# Reading the interface between a minibinder and a DNA repair methyltransferase

A tryptophan on one of the target's helices is the landmark of this binding site, which also takes in proline-bearing loops, a glycine-rich loop and an arginine. The target is methylated-DNA--[protein]-cysteine S-methyltransferase from Dehalococcoides, and its partner is a helical minibinder of 65 residues.

Target sequence: MSRVTPNGPKPVSSRVKAAAGISWGILEIQPGWVGVMASAQGICRLTLPQPGQTEALAELNPPAETIRTDSLFHPLATKLESYFQGNSTDFPFSLDLSGYTPFESQVFKTCALIPYGQTASYGQIARRIGRPKAARAVGQALHKNPVPILIPCHRVIAANGKTGGFNGGTNIKCWLLTLETRKPSG

Starting binder sequence: MSEELKKEFKEAMEEIEELTKKADPQGRYDLFWFASFMRLAKKANEEKLLRFALRVFREFVKEAQ

A model of the two together, with the target as the first chain:
């Protein structure tokens, strides 16, 4: 077993000693403020952008025995900034899904494989996880998505091509999908 | 980007500013997203995206009347 880590990992002791295993941050990016939490295993919660720090903190609602460490999340902030500028962006960060059922975790992981600018139906996700009749349950699982954008539930749509339960253009899912599917210069 | 579209963007941003002064918290969040998305589309010089955002904003304003 061998591995190459170009920039060196963070010290093991700081990662192990995080209170309750949770660190969190509030990140200023171009559209607004984003709250994020991570455990030693990875990112476990992300908010959508909020208009201010107070709103982002309230939405994130970190547990009382956790440590604020914004700098831990600067690589994520850089990626989110690029994404909201309309660039094709991958998010190569580990996720901690330990609080979810095996079925829910399968849905999230399968959803995370949908490439930028592409979509899948709820039924397609259900078939790919070996549960071809479970499209409604897939939708219920995606409603619980703790890390929107990184787990791109906005890329999952109804089989008829609609964005799933939206009747206008004000849905953030619609905004994110539109941002990703635009064609440069035309 | 067409001069017509730039003018529409400027007018929409001014209207968002005025509407925000009298909106409730949910309305302010909706307006924040309209403004944020329009700015991103304009900065990226994405005419189709900006036209989409403007159309949706106008429907939002009509429904609030």
């Amino acid at each position: 077993m061998s591995r190459v880590t170009p920039n060196g990992p963070k010290p093991v002791s700081s990662r192990v000693k995080a209170a309750a295993g949770i660190s969190w941050g509030i990140l200023e990016i171009q559209p607004g403020w984003v709250g994020v939490m991570a455990s030693a295993q990875g990112i476990c919660r992300l908010t959508l952008p909020q208009p201010g720090q107070t709103e982002a903190l309230a939405e994130l609602n970190p547990p009382a025995e956790t440590i604020r460490t914004d700098s831990l999340f600067h690589p994520l902030a850089t990626k989110l900034e690029s994404y909201f500028q309309g660039n094709s962006t991958d998010f190569p960060f580990s996720l901690d899904l330990s609080g979810y059922t095996p079925f829910e975790s399968q849905v999230f992981k399968t959803c995370a494989l949908i490439p930028y600018g592409q979509t899948a139906s709820y039924g397609q996700i259900a078939r790919r996880i070996g549960r071809p009749k479970a499209a409604r349950a897939v939708g219920q699982a995606l409603h619980k998505n703790p890390v929107p954008i990184l787990i791109p539930c906005h890329r999952v749509i109804a089989a008829n091509g609609k964005t799933g339960g939206f009747n206008g253009g004000t849905n953030i899912k619609c905004w994110l999908l539109t941002l990703e599917t635009r064609k440069p210069s035309g | 980007m067409s001069e017509e579209l730039k003018k529409e963007f400027k007018e929409a941003m001014e209207e968002i500013e005025e509407l925000t002064k009298k909106a409730d918290p949910q309305g302010r969040y909706d307006l924040f997203w309209f403004a944020s998305f329009m700015r991103l589309a304009k900065k990226a010089n994405e005419e189709k995206l900006l036209r989409f955002a403007l159309r949706v904003f106008r429907e939002f304003v009509k429904e609030a009347q």

Every structure and binding outcome described here comes from computational prediction, not from measurement. Each variant is made from the baseline, the best design so far, and compared with it. Mutations are always in the binder, and target residues are marked as such.

## The proline patch and the arginine

What happens when F to I at position 32, in the second helix, is combined with E to G at position 46, in the following loop?

The pair is predicted to destabilize the complex. In the baseline, binder F32 lies across target P31, G32, P49, Q50 and P51, which we will call the proline patch, and binder E46 forms a salt bridge with target R182. The variant cannot be placed reliably on the target. Losing the broad ring, the charge or both could be responsible.

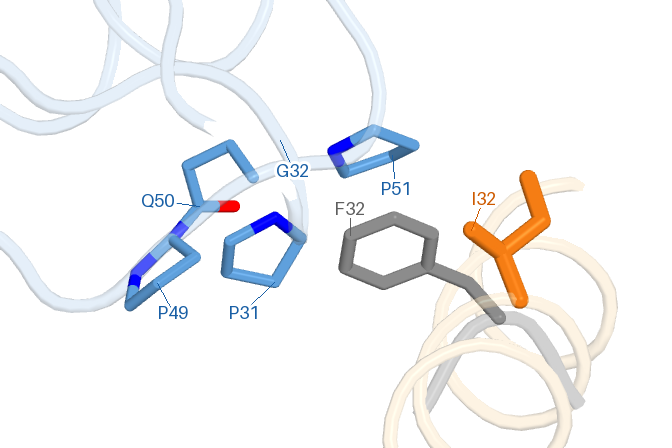
F to I at position 32, overlaid on the baseline pose, with the old side chain in gray, the new one in orange and target residues including P31, P49 and P51 in blue. Dashes in these pictures mark polar contacts in a single prediction; a bond that most other predictions lack is treated as absent in the text.

How does the binder respond to A to D at position 44 together with E to D at position 46?

This variant is expected to enhance affinity greatly. Binder A44, in the second helix, has no lasting contact, whereas D44 forms a salt bridge with target R182, and the shorter D46 keeps the existing bridge. Binder D30 also gains contact with target T170. An arginine can engage several carboxylates, which plausibly explains the gain, although neither mutation is tested alone. Both enter the baseline.

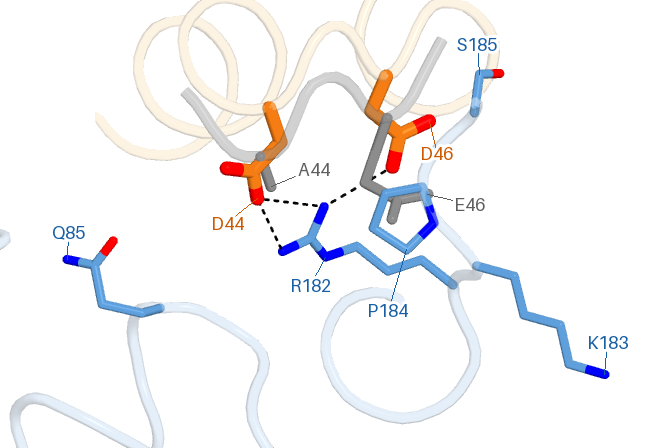
A to D at position 44 and E to D at position 46, near target Q85, R182 and K183.

What is the effect of Y to Q at position 29, in the second helix?

A large reduction in affinity is expected. Binder Y29 rests against target Q50 and P51 and hydrogen bonds to the backbone of target P49; with glutamine, no dependable binding mode emerges. Glutamine can donate a hydrogen bond too, so the tyrosine's reach and flat ring probably matter. Y29 stays.

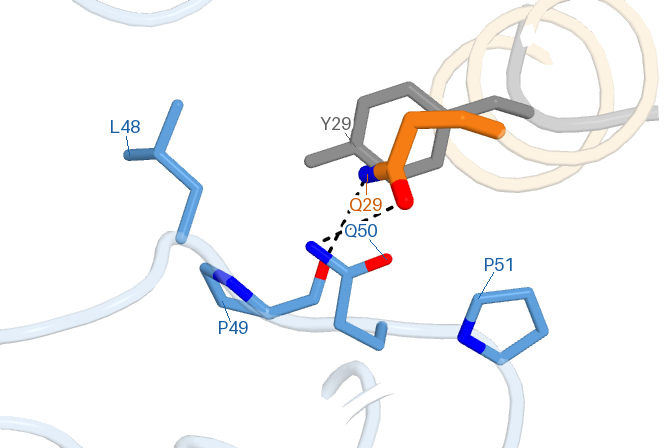
Y to Q at position 29, beside target P49, Q50 and P51.

What about Y to S at position 29, accompanied by S to W at position 36 farther along the helix?

The complex is predicted to be strongly destabilized. Binder S29 only grazes target Q50 and P51, and the backbone hydrogen bond is gone. Binder W36 reaches beyond target P31 to F84 and L179, yet binder W33 loses target P31 and binder F52 loses target F166. Given the previous variant, removing the tyrosine may be enough to explain this, leaving the value of W36 unsettled.

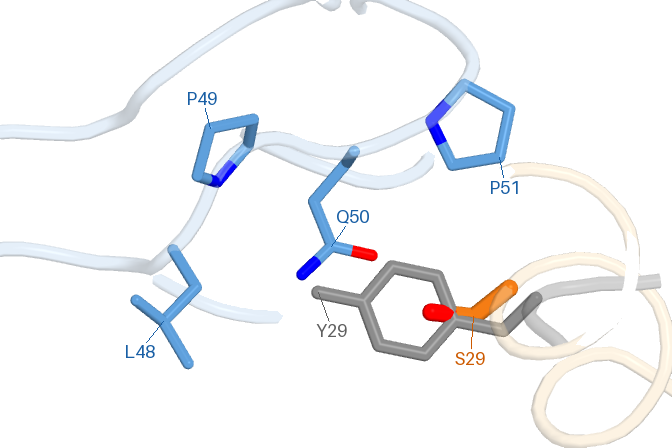
Y to S at position 29, with the target stretch from L48 to P51.

How does F to G at position 32 fare alongside L to Y at position 40, also in the second helix?

Together they are expected to reduce affinity sharply. Baseline L40 sits against target Q85 and R182, but the variant's placement is too uncertain to assign new contacts. Glycine removes the ring from the proline patch and tends to weaken helices, while tyrosine may crowd the leucine's space.

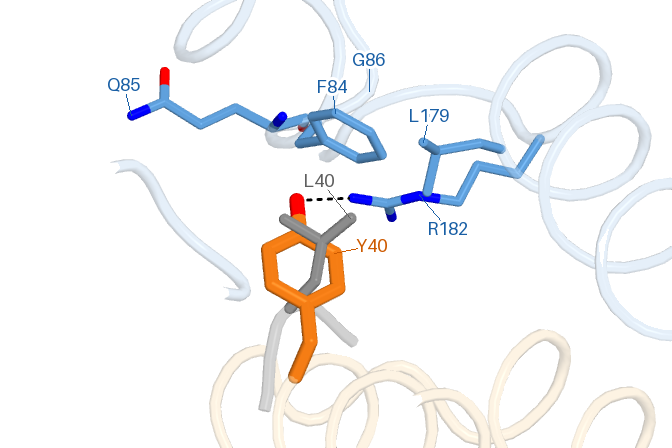
L to Y at position 40, near target F84, Q85, L179 and R182.

## Around the tryptophan and the glycine-rich loop

What follows from F to M at position 34, in the second helix?

This mutation is predicted to stabilize the complex, and it joins the baseline. Both side chains contact target W175, the landmark tryptophan, and elsewhere binder W33 loses its contact with target P31. These contacts do not explain the gain. Possibly the flexible methionine fits against the indole more comfortably than a rigid phenyl ring does.

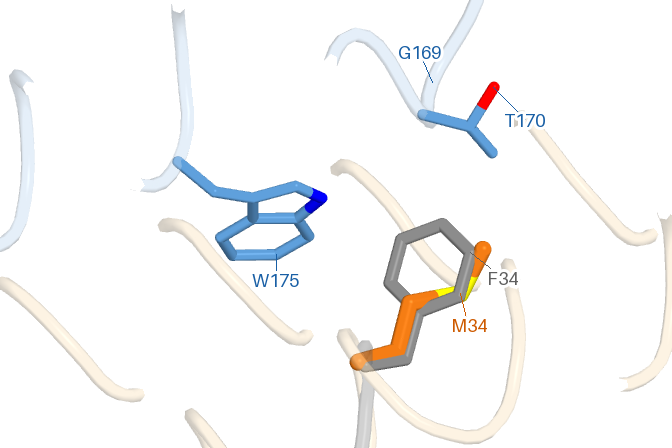
F to M at position 34, beside target G169, T170 and W175.

Suppose F to V at position 32 is paired with E to W at position 63, late in the third helix. What results?

Affinity is expected to be much reduced. Baseline E63 only brushes target N167 and G168, and without a trustworthy arrangement for the variant, the new tryptophan's contacts are unknown. Valine is small and branched near the backbone, so it probably covers the proline patch poorly, though W63 may share the blame.

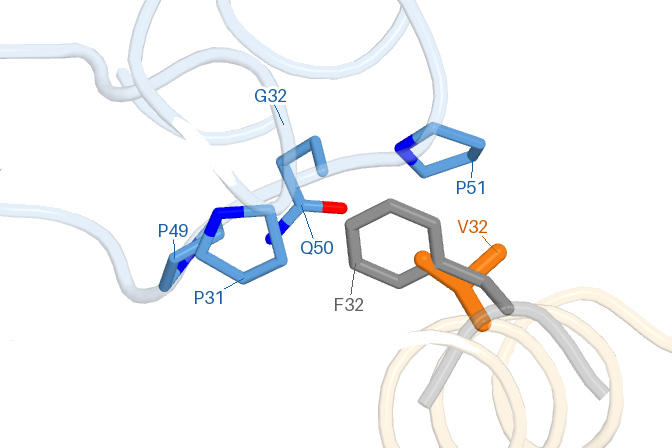
F to V at position 32, with target P31, G32, P49, Q50 and P51.

What do L to F at position 40 and L to Y at position 49, in the third helix, do together?

They are predicted to destabilize the complex severely. Both baseline leucines touch target R182, and the variant has no reliably modelled position. Bulky rings might disturb the arginine's salt bridges, but there are no new contacts to check that idea against.

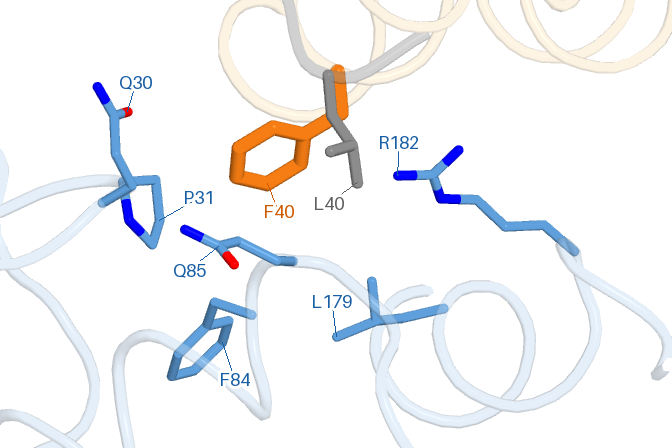
L to F at position 40, among target F84, Q85, L179 and R182.

How does the design fare with S to F at position 36 and F to Y at position 52, in the third helix?

Enhanced affinity is expected, and both mutations are carried forward. Binder F36 keeps the serine's contact with target P31 and adds target F84. Binder Y52 retains target F166, W175 and T178, and now also touches target G168 and hydrogen bonds to its backbone. Binder K48 gains contact with target F166. Extra nonpolar burial and a hydroxyl suited to the glycine-rich loop could both contribute, but their shares cannot be separated.

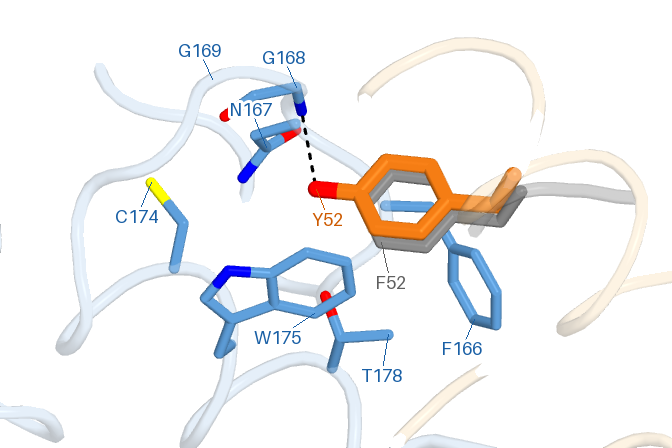
F to Y at position 52, with target F166, G168, W175 and T178.

What comes of L to M at position 49 with A to M at position 53, both in the third helix?

The prediction is a strongly destabilized complex. Binder M49 rests on target R182, which the leucine only skims in this baseline, and M53 contacts target W175 as the alanine does. However, binder Y52 loses its contact and hydrogen bond with target G168, and binder K48 loses target F166. The longer side chains may push this helix away from the loop.

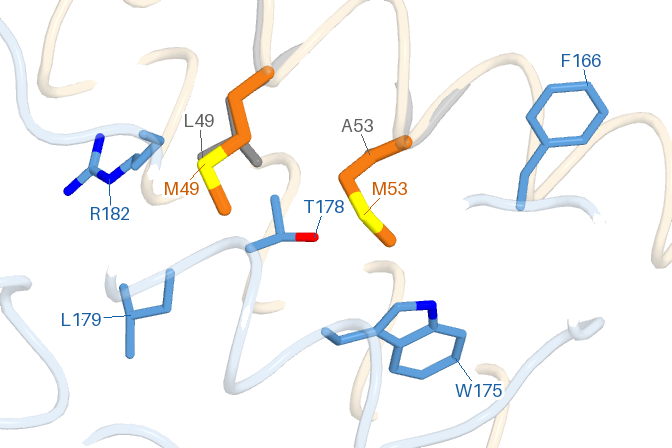
L to M at position 49 and A to M at position 53, near target F166, W175, T178 and R182.

What if L to E at position 40 comes with K to I at position 48, in the third helix?

This combination is expected to reduce affinity substantially. Binder E40 trades the leucine's contacts with target Q85 and R182 for a hydrogen bond to target Q30. Binder I48 does not maintain the lysine's contact with target F166, and binder Y52 loses target T178 and G168, hydrogen bond included. The new polar contact seems a poor exchange for so much packing.

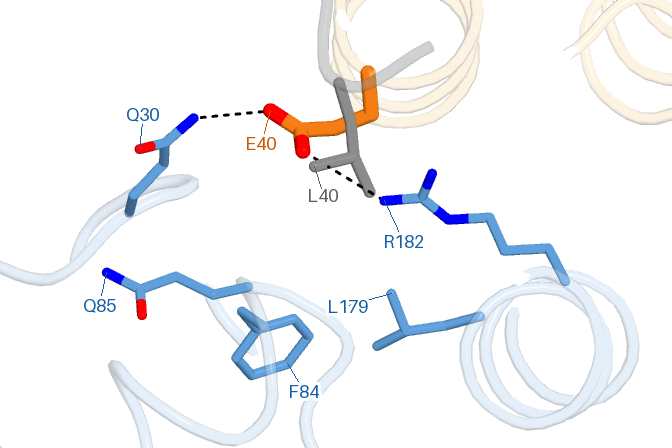
L to E at position 40, with target Q30, Q85 and R182.

How do F to L at position 36 and Y to H at position 52 compare with the baseline?

They are predicted to destabilize the complex greatly. Binder L36 holds target P31 but loses F84. Binder H52 makes only glancing contact with target W175 and T178 and no longer reaches F166 or G168, while binder K48 also parts from target F166. New contacts from binder Y29 to target I172 and binder W33 to target L176 do not compensate. Both replacements appear too short for these sites.

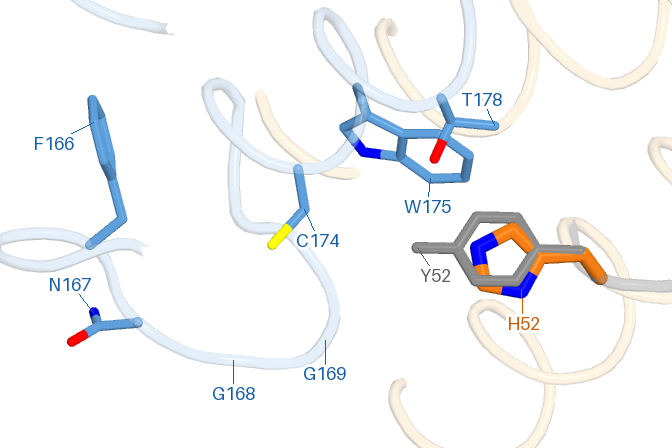
Y to H at position 52, beside target F166, G168, W175 and T178.

## Along the second helix, from the prolines to the arginine

What does F to N at position 32 do on its own?

It is expected to reduce affinity by a wide margin. Binder N32 hydrogen bonds to the backbone of target P31 and touches P51, leaving much of the patch uncovered. Binder R28 gains a salt bridge with target E55, but binder Y29 and Y52 lose their hydrogen bonds to the target backbone, and Y29 also loses target P51. This isolated mutation suggests that the phenyl ring both covers the prolines and holds the binder in register.

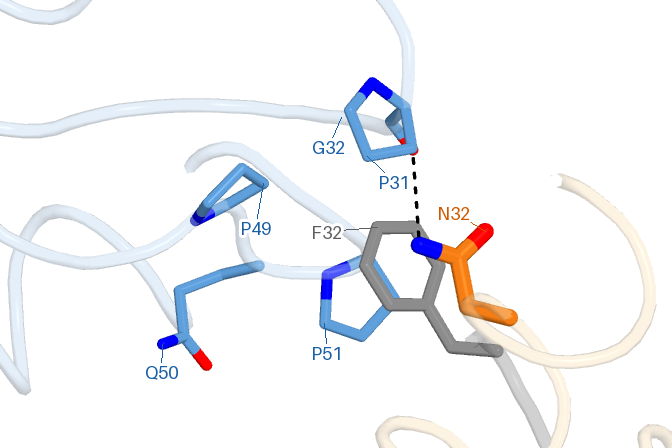
F to N at position 32, near target P31, P49 and P51.

Where does F to I at position 36, together with L to F at position 40, leave the design?

A major destabilization is predicted. Binder I36 keeps target P31 but exchanges F84 for W175, and binder F40 keeps target R182 but exchanges Q85 for W175 and L179. The whole binder shifts, separating its D30 from target T170, its F32 from target G32 and its W33 from target F84. Moving the aromatic bulk one helical turn apparently changes how the helix is seated.

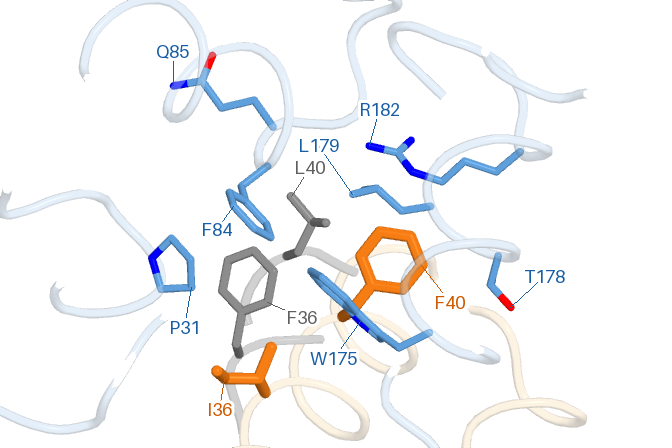
F to I at position 36 and L to F at position 40, with target P31, F84, W175, L179 and R182.

What is the result of L to D at position 40 plus D to Y at position 46?

The variant is expected to have greatly reduced affinity. Binder D40 gains a salt bridge with target R182, while Y46 merely leans on that arginine in place of the old bridge. Binder D30 loses target T170, and binder K48 and Y52 both lose target F166. Where an acid sits around the arginine therefore seems to matter, as may the leucine it replaces.

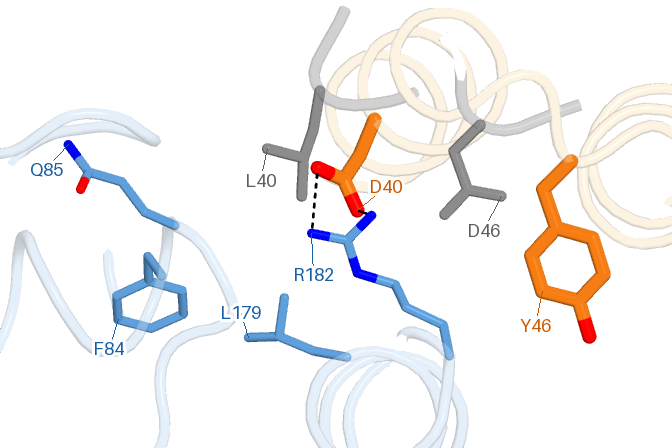
L to D at position 40 and D to Y at position 46, near target Q85, L179 and R182.

How does the binder respond to Y to A at position 29 and K to I at position 43?

These mutations are predicted to destabilize the complex markedly. Binder A29 keeps none of the tyrosine's contacts with the proline patch, and binder Y52 loses its packing against target G168. Neither residue at position 43 engages the target consistently, so the missing tyrosine is the likelier cause.

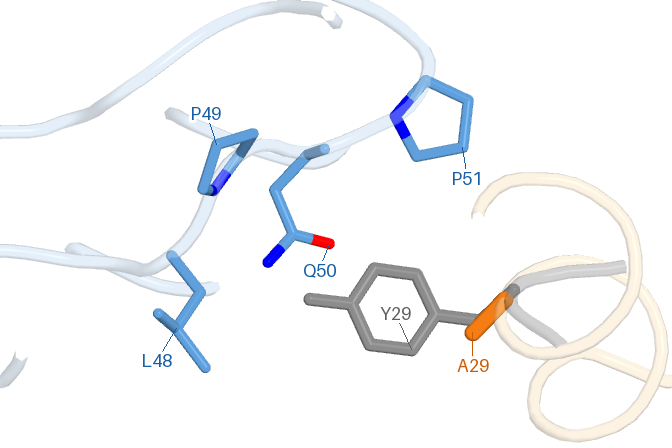
Y to A at position 29, beside target L48, P49, Q50 and P51.

What happens with F to T at position 32 and, next to it, W to D at position 33?

A steep reduction in affinity is expected. Baseline W33 spans target P49, F84, I172 and W175, linking the proline patch to the tryptophan's helix. The variant yields no convincing bound structure. Aspartate would put a charge in nonpolar surroundings, but with F32 also removed, its own cost is unknown.

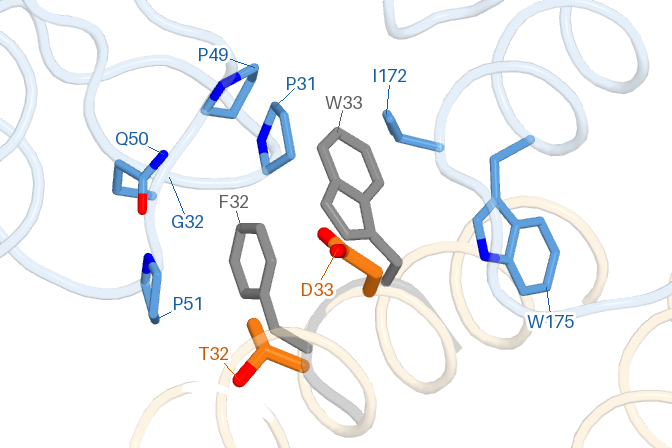
F to T at position 32 and W to D at position 33, overlaid on the baseline pose with target P31, P49, I172 and W175.

What about F to L at position 32 with K to Y at position 43?

The complex is predicted to be heavily destabilized. Binder L32 retains target P49, Q50 and P51 but misses P31 and G32, and position 43 remains disengaged. Binder Y29 loses target P51 and its hydrogen bond to P49, and binder A53 loses target W175. Binder R28 gains target P51 and a salt bridge with E55, and binder W33 gains target L176, without offsetting the losses. Hydrophobicity alone seems insufficient at position 32.

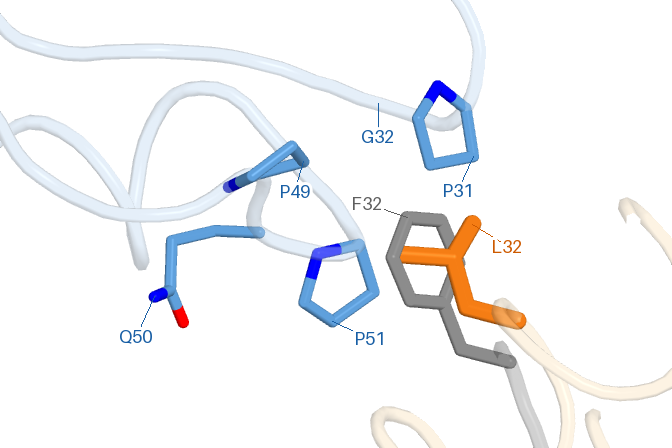
F to L at position 32, with target P31, G32, P49, Q50 and P51.

## The whole interface

The best design of the series carries F to M at position 34, S to F at position 36, A to D at position 44, E to D at position 46 and F to Y at position 52. It is expected to have greatly enhanced affinity relative to the start, and its interface is modelled with confidence.

Final binder sequence: MSEELKKEFKEAMEEIEELTKKADPQGRYDLFWMAFFMRLAKKDNDEKLLRYALRVFREFVKEAQ

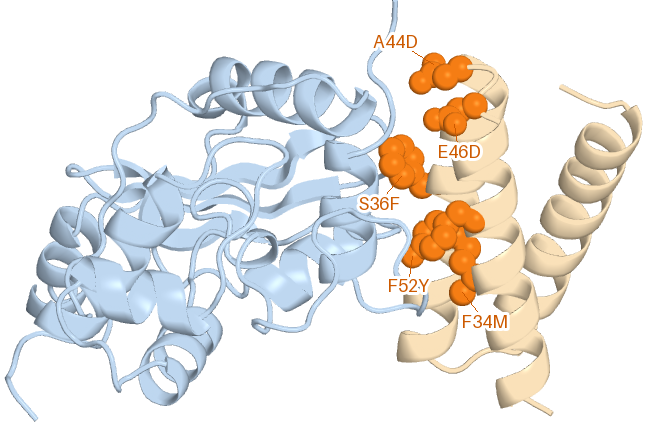
The final complex, with the target in pale blue, the binder in pale orange and side chains that differ from the start as orange spheres.

The predictions favor aromatic rings on the proline patch: binder Y29, with its hydrogen bond to the backbone of target P49, and F32, with its broad coverage. Single mutations support both, and every variant that replaces either fares worse. Binder W33 and F36 extend this surface to target F84, though their support comes from paired mutations.

Around target W175, the predictions prefer methionine to phenylalanine at binder position 34, alongside F37, a small A53 and V56. Binder Y52 joins this region to the backbone of target G168, with binder K48 against target F166. At target R182, the favored arrangement is aspartates at binder positions 44 and 46 beside a leucine at 40.

The predictions argue against smaller or nonaromatic residues at binder positions 29 and 32. Less directly, they disfavor charge at 33, rings or acids at 40, aliphatic replacements at 36, histidine at 52, and longer side chains at 49 and 53. Across these variants, a new contact does not make up for displacing the rings and backbone hydrogen bonds that appear to seat the binder.